# An antibody Fv against a BlaI/MecI/CopY family regulator

A glutamate in a surface loop marked this site, offering both its charge and its backbone to a binder. The target was a BlaI/MecI/CopY family transcriptional regulator from a Planctomycetales bacterium. All structures and binding outcomes here came from a model, and none was measured.

Target: MVHGKEYAVEDVSKTEMEIMLVLWEREPTTVREIAQAVYGRHSQSLHATIKSLLERLIRKNFVTCDRTAHVHLFTAAIAKQSFVQAQIDRLAENVFEGNVGSVLLSMVEQIRLSKKDRATIEDILEKIK

Starting antibody Fv, numbered sequentially along each chain: VH: EVQLQQSGPELVKPGASVKMSCKASGYTFTRYLMHWVKQKPGQGLEWIGYIYAGEDVTKYNEKFKGKATLTSDKSSSTAYMELSSLASEDSAVYYCARRKKTGGFAYWGQGTLVTVSA VL: NIMMTQSPSSLAVSAGEKVTMSCKSSQSLSQNPNVNKPLAWYQQKPGQSPKLLIYWVSTRASGVPDRFTGSGSGTDFTLTISSVQAEDLAVYYCHQYETSYTFGGGTKLEIK

Backbone model:
Amino acid sequence: MVHGKEYAVEDVSKTEMEIMLVLWEREPTTVREIAQAVYGRHSQSLHATIKSLLERLIRKNFVTCDRTAHVHLFTAAIAKQSFVQAQIDRLAENVFEGNVGSVLLSMVEQIRLSKKDRATIEDILEKIK
Amino acid sequence: EVQLQQSGPELVKPGASVKMSCKASGYTFTRYLMHWVKQKPGQGLEWIGYIYAGEDVTKYNEKFKGKATLTSDKSSSTAYMELSSLASEDSAVYYCARRKKTGGFAYWGQGTLVTVSA
Amino acid sequence: NIMMTQSPSSLAVSAGEKVTMSCKSSQSLSQNPNVNKPLAWYQQKPGQSPKLLIYWVSTRASGVPDRFTGSGSGTDFTLTISSVQAEDLAVYYCHQYETSYTFGGGTKLEIK
Repeated sequence: MVHGKEYAVEDVSKTEMEIMLVLWEREPTTVREIAQAVYGRHSQSLHATIKSLLERLIRKNFVTCDRTAHVHLFTAAIAKQSFVQAQIDRLAENVFEGNVGSVLLSMVEQIRLSKKDRATIEDILEKIK
Repeated sequence: EVQLQQSGPELVKPGASVKMSCKASGYTFTRYLMHWVKQKPGQGLEWIGYIYAGEDVTKYNEKFKGKATLTSDKSSSTAYMELSSLASEDSAVYYCARRKKTGGFAYWGQGTLVTVSA
Repeated sequence: NIMMTQSPSSLAVSAGEKVTMSCKSSQSLSQNPNVNKPLAWYQQKPGQSPKLLIYWVSTRASGVPDRFTGSGSGTDFTLTISSVQAEDLAVYYCHQYETSYTFGGGTKLEIK
């Protein structure tokens, strides 16, 4: 329950999240592939930018890098679902006094739920039991 | 449905080479590593290496450098492993395997039996 | 490379018994205590390919019965089968999949 609330979610920028979304779609990814996915192109300046962002994600332990290959291969070190849970826990702690139920209630009140969203919520509720 | 279909068994002489295949279906071949694993009869699993077809990147377990060569063909979604200078210790079942997203090896081929017989 | 050591090498139990098997890594698999460590368990039945049971130390793969539980921290990891069934006859392997993809030597489970 209290896992990751202070350390897993902190300091993830918008662009860092876009990179994580790419990493969760592939196993593994290169800087070139991230540049293409996030920016639609690749350049030396984008390469440097993306490498800097990846190094920040590595320091946060959200990404690992296999540096033994000729081209560095990056892989997400945290599951998407685990990352989302940590974000929810952080929000609950910082805004709702640690009450995860209040976070869920707030989301339900603000969002129109698809059938897929309802199924996902049911799966989460089963896990809590 | 992800499937990995490996080529059939091989009976070979010492000193020869063999090239086996692993055909992937049910996913985008170029987005995932293809791993290769050795298992001698009655023994454990030993990681050989991987190939990333998306960027043509390979990595080998040091024990298999010079023994195994990993290649792929993107157009047929097929990974290959060639074993050279075969000896009796190379007799084994060889598997291809793919990771589940950020997890363990969820998908395995049926294995290719290589028998090196003098 | 990270070495993975399993124990015991074999064991035999009666159906319905609880079994626990151990896997130790030669070094920590992840420095961040808040990130799932890249540790998996596989079941290999006679004549079959390995089957993924557990990944990230404790996450069951799809279709794996609740009697299989993974746990551990630091360098020590455990697979537990809460009530062994006849179909659980297999060799069980642990595996780290972060850097060198090293497998443990296996634990052979026999049902009396």

In the starting model that glutamate, target Glu27, formed a salt bridge with heavy-chain Arg99 and backbone hydrogen bonds with heavy-chain Arg31 and Leu33. Heavy-chain CDR-H2 lay beside it, while light-chain CDR-L1 reached toward target Asn61.

## The rim of the site

I'd call heavy-chain lysine 101 to arginine, with light-chain asparagine 36 to threonine, a predicted loser for binding. Lys101 had only grazed target Trp24, Glu25 and Glu27, whereas Asn36 had hydrogen-bonded to target Ser82. The shorter threonine may have missed that bond, but the mutant gave no reliable pose to check.

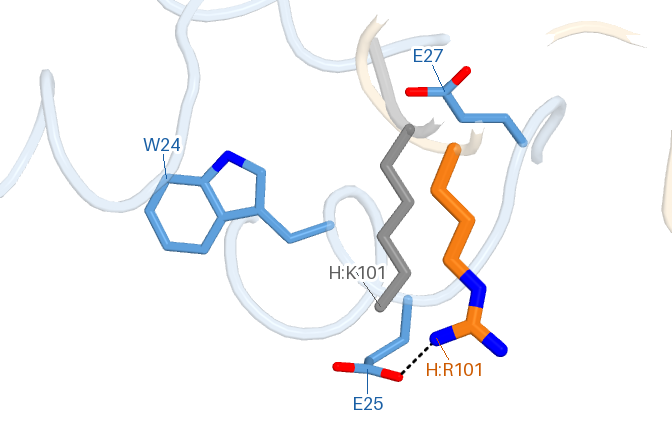
Heavy-chain lysine 101 to arginine near target Trp24, Glu25 and Glu27, with the old side chain gray, the new one orange and the target blue. Throughout, dashed lines are the polar contacts of just the one model drawn; the discussion ignores those that don't recur across predictions.

Following heavy-chain tyrosine 50 to isoleucine and light-chain asparagine 34 to arginine, predicted binding was reduced. Tyr50 had hydrogen-bonded to target Asp66 and rested on Leu73, and Asn34 had leaned on target Tyr7. The model could not place this mutant with confidence, leaving the cause open.

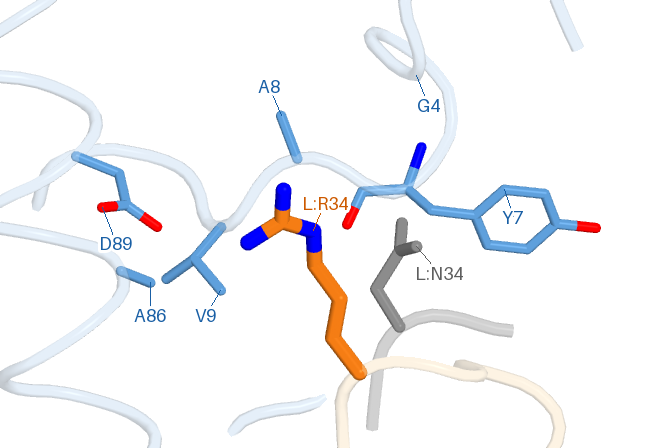
Light-chain asparagine 34 to arginine near target Tyr7, Val9 and Asp89.

## CDR-H2 and target Glu33

With heavy-chain glutamate 55 to alanine and lysine 101 to asparagine, the binder was predicted to bind far more avidly. Glu55 had hydrogen-bonded to target Thr30 but sat close to the like charge of target Glu33. Alanine gave up the bond and probably relieved the repulsion, while Asn101 gained a backbone hydrogen bond to target Glu27. Both changes were carried forward, their shares of the gain unknown.

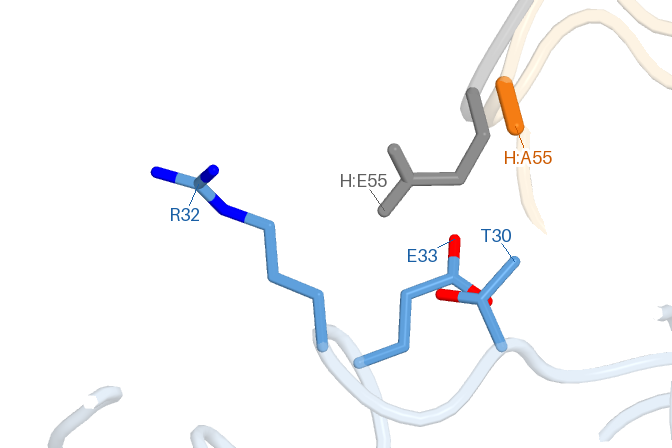
Heavy-chain glutamate 55 to alanine beside target Thr30, Arg32 and Glu33.

As long as heavy-chain tyrosine 50 to threonine and tyrosine 52 to valine were included, the binder was expected to fall far below the best design so far. Tyr52 had covered target Pro28, Glu33 and Leu73 and hydrogen-bonded to Glu33. Valine has neither that reach nor a hydroxyl, a plausible cost, although Tyr50 was also gone and no dependable pose emerged.

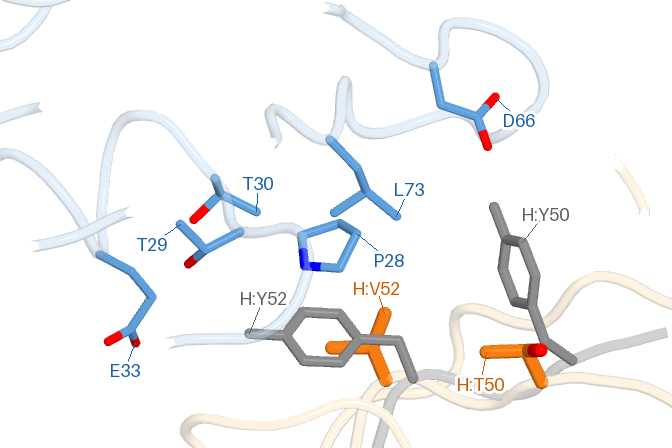
Heavy-chain tyrosine 50 to threonine and tyrosine 52 to valine among target Pro28, Glu33, Asp66 and Leu73.

## CDR-H3 and neighboring loops

I'd call heavy-chain threonine 102 to leucine a predicted winner. Threonine had rested on target Ala76, while leucine kept the backbone hydrogen bond to target Glu27 and spread onto Ala77 and Ile78. The longer hydrocarbon side chain probably covered this nonpolar patch better, though light-chain contacts shifted too. The change was kept.

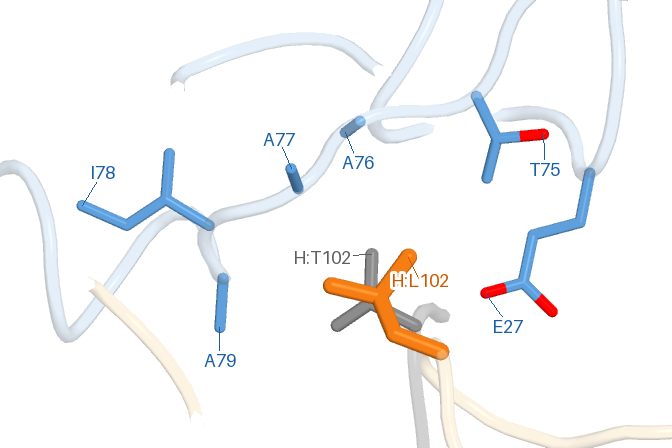
Heavy-chain threonine 102 to leucine beside target Glu27, Ala76, Ala77 and Ile78.

Following heavy-chain asparagine 101 to glutamine, predicted binding was essentially unaltered. Asn101 by then barely met target Glu27, whereas glutamine reached the backbone of target Leu23 and Arg26 with hydrogen bonds and lay against Trp24. Such bonds may merely replace bonds to water. Asparagine stayed.

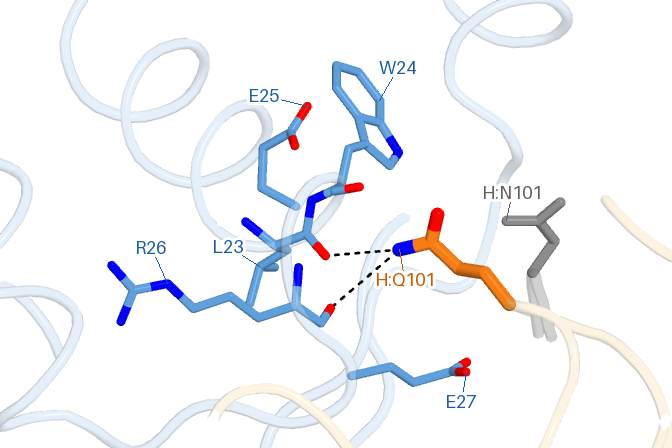
Heavy-chain asparagine 101 to glutamine near target Leu23, Trp24 and Arg26.

With heavy-chain glycine 54 to phenylalanine and light-chain asparagine 32 to tyrosine, the binder was expected to bind far less avidly. Where glycine had hardly reached target Glu33, a nonpolar ring now pressed on that acidic residue. Light-chain Tyr32 moved onto target Thr64, and the hydrogen bonds from light-chain positions 32 and 34 to the target Asn61 backbone vanished. Either change could have been costly.

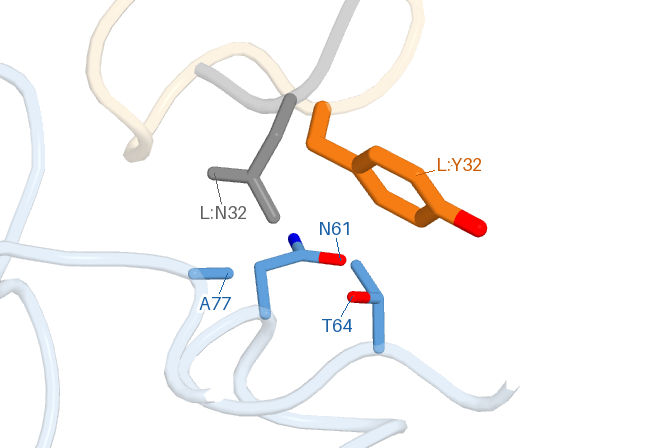
Light-chain asparagine 32 to tyrosine near target Asn61, Thr64 and Ala77.

As long as heavy-chain valine 57 to arginine and leucine 102 to arginine were present, the binder was predicted to badly underperform the best design so far. Val57 had nestled against target Val71 and Leu73, and Leu102 against target Ala76 to Ile78. Long, charged side chains probably suited these nonpolar surfaces poorly, but the pose was too uncertain to tell.

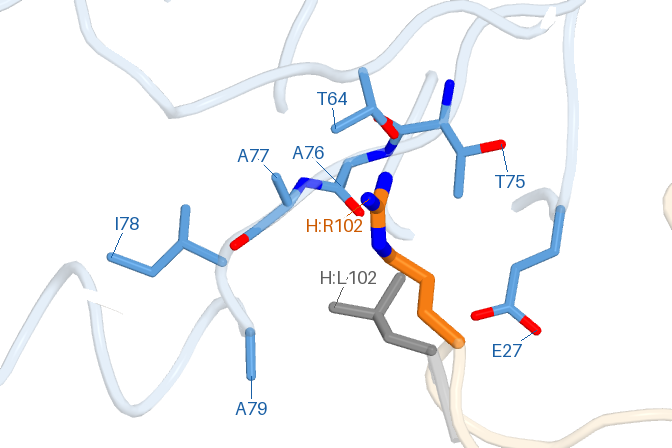
Heavy-chain leucine 102 to arginine, laid onto the earlier design's pose, near target Glu27, Ala76 and Ile78.

## Around target Arg26 and Glu27

I'd call heavy-chain arginine 31 to histidine, with light-chain glutamine 31 to aspartate, neutral for predicted binding. Histidine removed a like charge beside target Arg26 while preserving the packing there and the backbone bond to target Glu27. Neither light-chain residue touched the target steadily. Easing this repulsion brought no evident benefit, and neither change was kept.

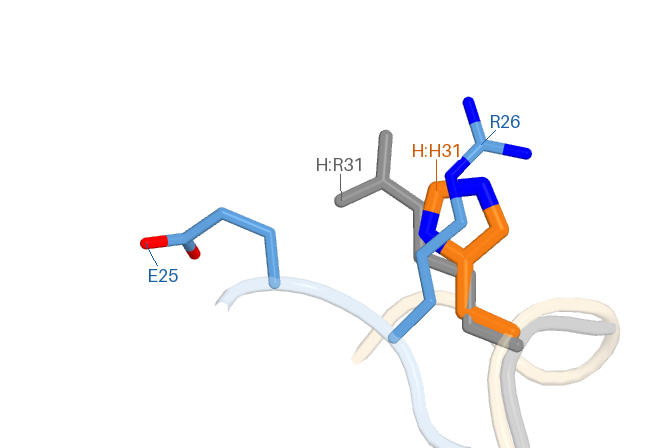
Heavy-chain arginine 31 to histidine beside target Glu25 and Arg26.

Following heavy-chain tyrosine 32 to phenylalanine and glycine 54 to serine, predicted binding was enhanced. Phenylalanine lay on target Arg26 and Glu27 as tyrosine had, while serine added a hydrogen bond to target Glu33. Nearby, heavy-chain Ala55 gained a backbone bond to target His70, and Val57 reached target Ala69. A small hydroxyl donor suits a carboxylate, but the changes were not tested separately. Both were carried forward.

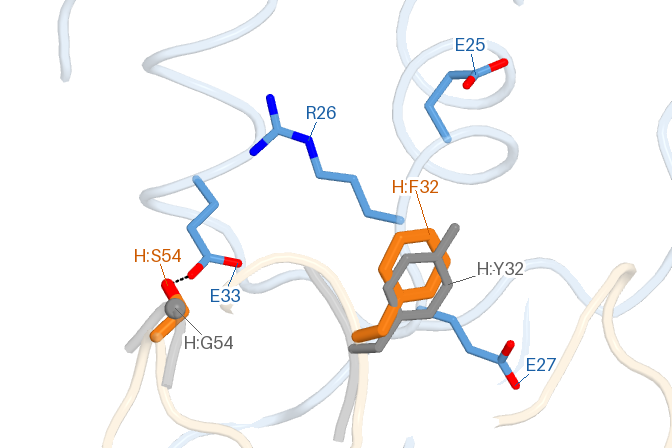
Heavy-chain tyrosine 32 to phenylalanine and glycine 54 to serine near target Arg26, Glu27 and Glu33.

With heavy-chain arginine 31 to serine and leucine 102 to methionine, the binder was predicted to bind less avidly. Serine hydrogen-bonded to target Arg26, and methionine retained target Ala76 and Ile78 while reaching Ala79. These local contacts did not explain the decline, although the more distant ones with target His70 and Ala69 were lost.

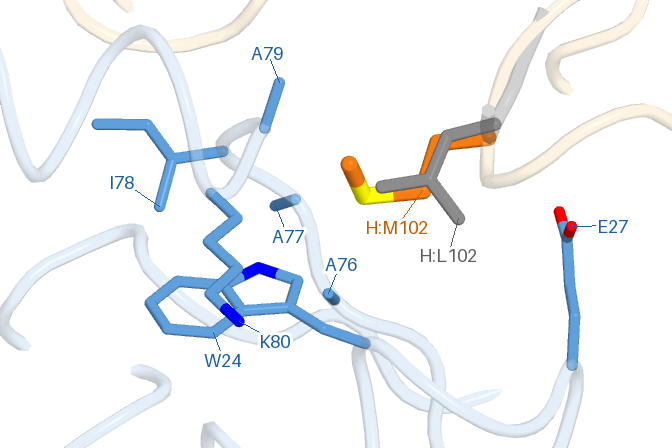
Heavy-chain leucine 102 to methionine near target Glu27, Ala76, Ile78 and Ala79.

## The target strands and flanking loops

As long as heavy-chain tyrosine 50 to glycine was included, the binder was expected to track the best design so far closely. The hydrogen bond to target Asp66 disappeared, and glycine made no steady contact. Tyr50 was retained but seemed dispensable here, suggesting that its earlier replacements suffered from their companion changes or their branched shapes.

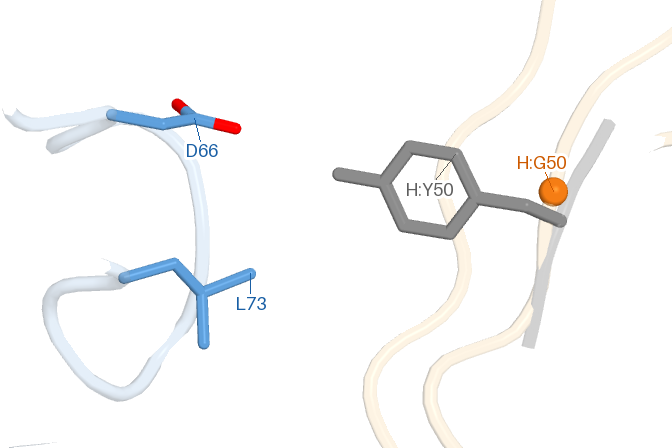
Heavy-chain tyrosine 50 to glycine near target Asp66 and Leu73.

I'd call heavy-chain phenylalanine 32 to valine, with leucine 102 to methionine, a heavy loser for predicted binding. Valine left target Arg26 and scarcely reached Glu27, and heavy-chain Arg31 lost its backbone bond to that glutamate. Methionine held target Ala76 but not Ile78. The ring may have braced CDR-H1 against the target loop, though methionine could share the blame.

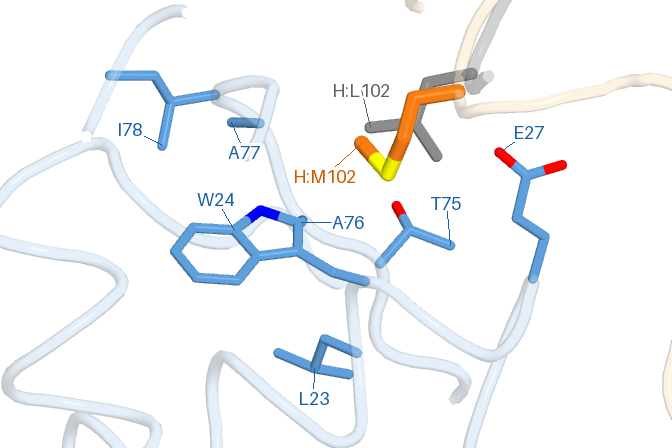
Heavy-chain leucine 102 to methionine near target Glu27, Ala76 and Ile78.

Following heavy-chain serine 54 to threonine and leucine 102 to arginine, predicted binding was sharply reduced. Threonine touched target Glu33 without serine's hydrogen bond. Arginine abandoned target Ile78 for Trp24 and hydrogen bonds to the Leu23 and Arg26 backbone. These new polar contacts apparently could not repay the combined losses.

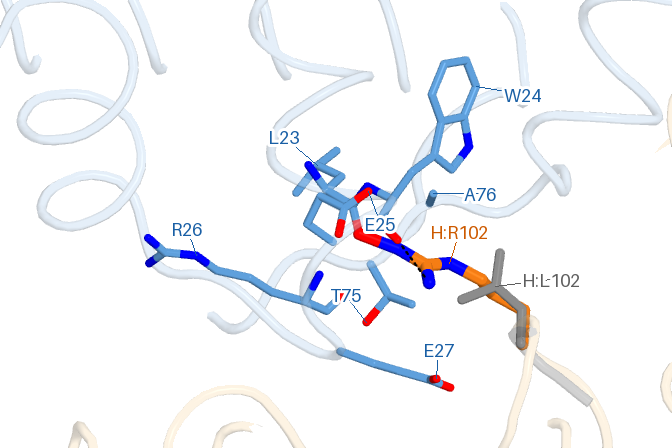
Heavy-chain leucine 102 to arginine near target Leu23, Trp24, Arg26 and Ala76.

With heavy-chain leucine 33 to aspartate and light-chain valine 35 to isoleucine, the binder was expected to bind less avidly. Aspartate kept the backbone bond to target Glu27 and the contact with Pro28, but set a charge against proline's nonpolar ring. Isoleucine lost valine's hold on target Ile78 and only brushed Ala77. Either might explain the drop.

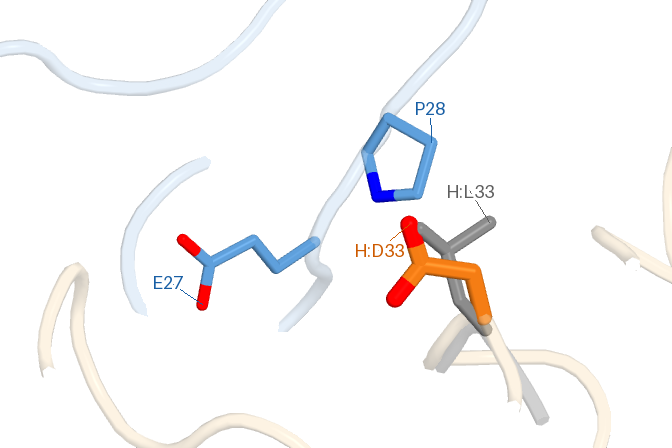
Heavy-chain leucine 33 to aspartate beside target Glu27 and Pro28.

As long as heavy-chain phenylalanine 32 to serine and valine 57 to isoleucine were included, the binder was predicted to trail the best design so far by a wide margin. Serine, like valine before it, fell away from target Arg26 and hardly met Glu27. Isoleucine kept target Leu73 but traded Ala69 and His70 for Val71. The missing ring was again a plausible, unisolated cause.

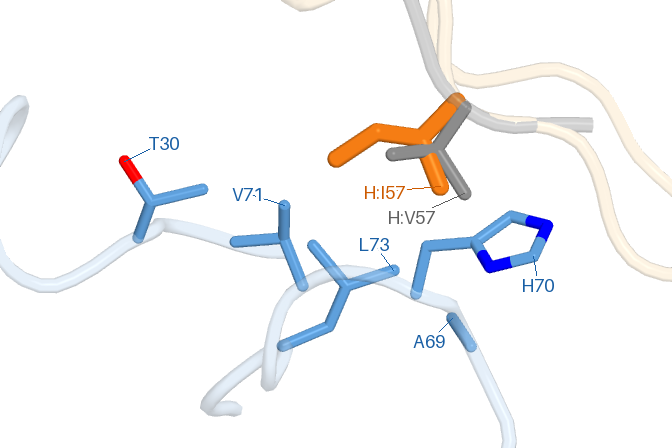
Heavy-chain valine 57 to isoleucine among target Ala69, His70, Val71 and Leu73.

## The assembled interface

The best design overall carried heavy-chain Phe32, Ser54, Ala55, Asn101 and Leu102, with the light chain unchanged. Its interface was modelled confidently, and its predicted binding far exceeded that of the start.

Final design: VH: EVQLQQSGPELVKPGASVKMSCKASGYTFTRFLMHWVKQKPGQGLEWIGYIYASADVTKYNEKFKGKATLTSDKSSSTAYMELSSLASEDSAVYYCARRKNLGGFAYWGQGTLVTVSA VL: NIMMTQSPSSLAVSAGEKVTMSCKSSQSLSQNPNVNKPLAWYQQKPGQSPKLLIYWVSTRASGVPDRFTGSGSGTDFTLTISSVQAEDLAVYYCHQYETSYTFGGGTKLEIK

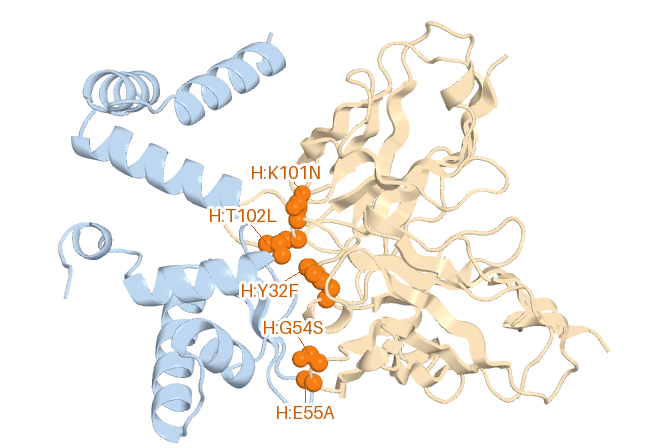
The whole final complex, with the target pale blue, the binder pale orange and side chains that differ from the start as orange spheres.

The predictions favored holding target Glu27 through heavy-chain Arg99 and the backbone of heavy-chain positions 31 and 33, with an aromatic ring at 32 and leucine at 33. Around target Glu33, they favored heavy-chain Tyr52, a small hydrogen-bond donor at 54 and a small, uncharged residue at 55. Nonpolar target surfaces suited heavy-chain Val57 against Leu73 and, on the evidence of an isolated change, Leu102 against Ala76 and Ile78. Light-chain Asn32 and Asn34 bonded to the target backbone, while Val35 also covered target Ile78.

Heavy-chain positions 31, 50 and 101 tolerated some variation. Mostly from paired changes, the predictions argued against an acid beside target Glu33 and, in the heavy chain, against bulk at 54, small residues at 32 or 52, charge at 33, 57 or 102, and methionine in place of Leu102.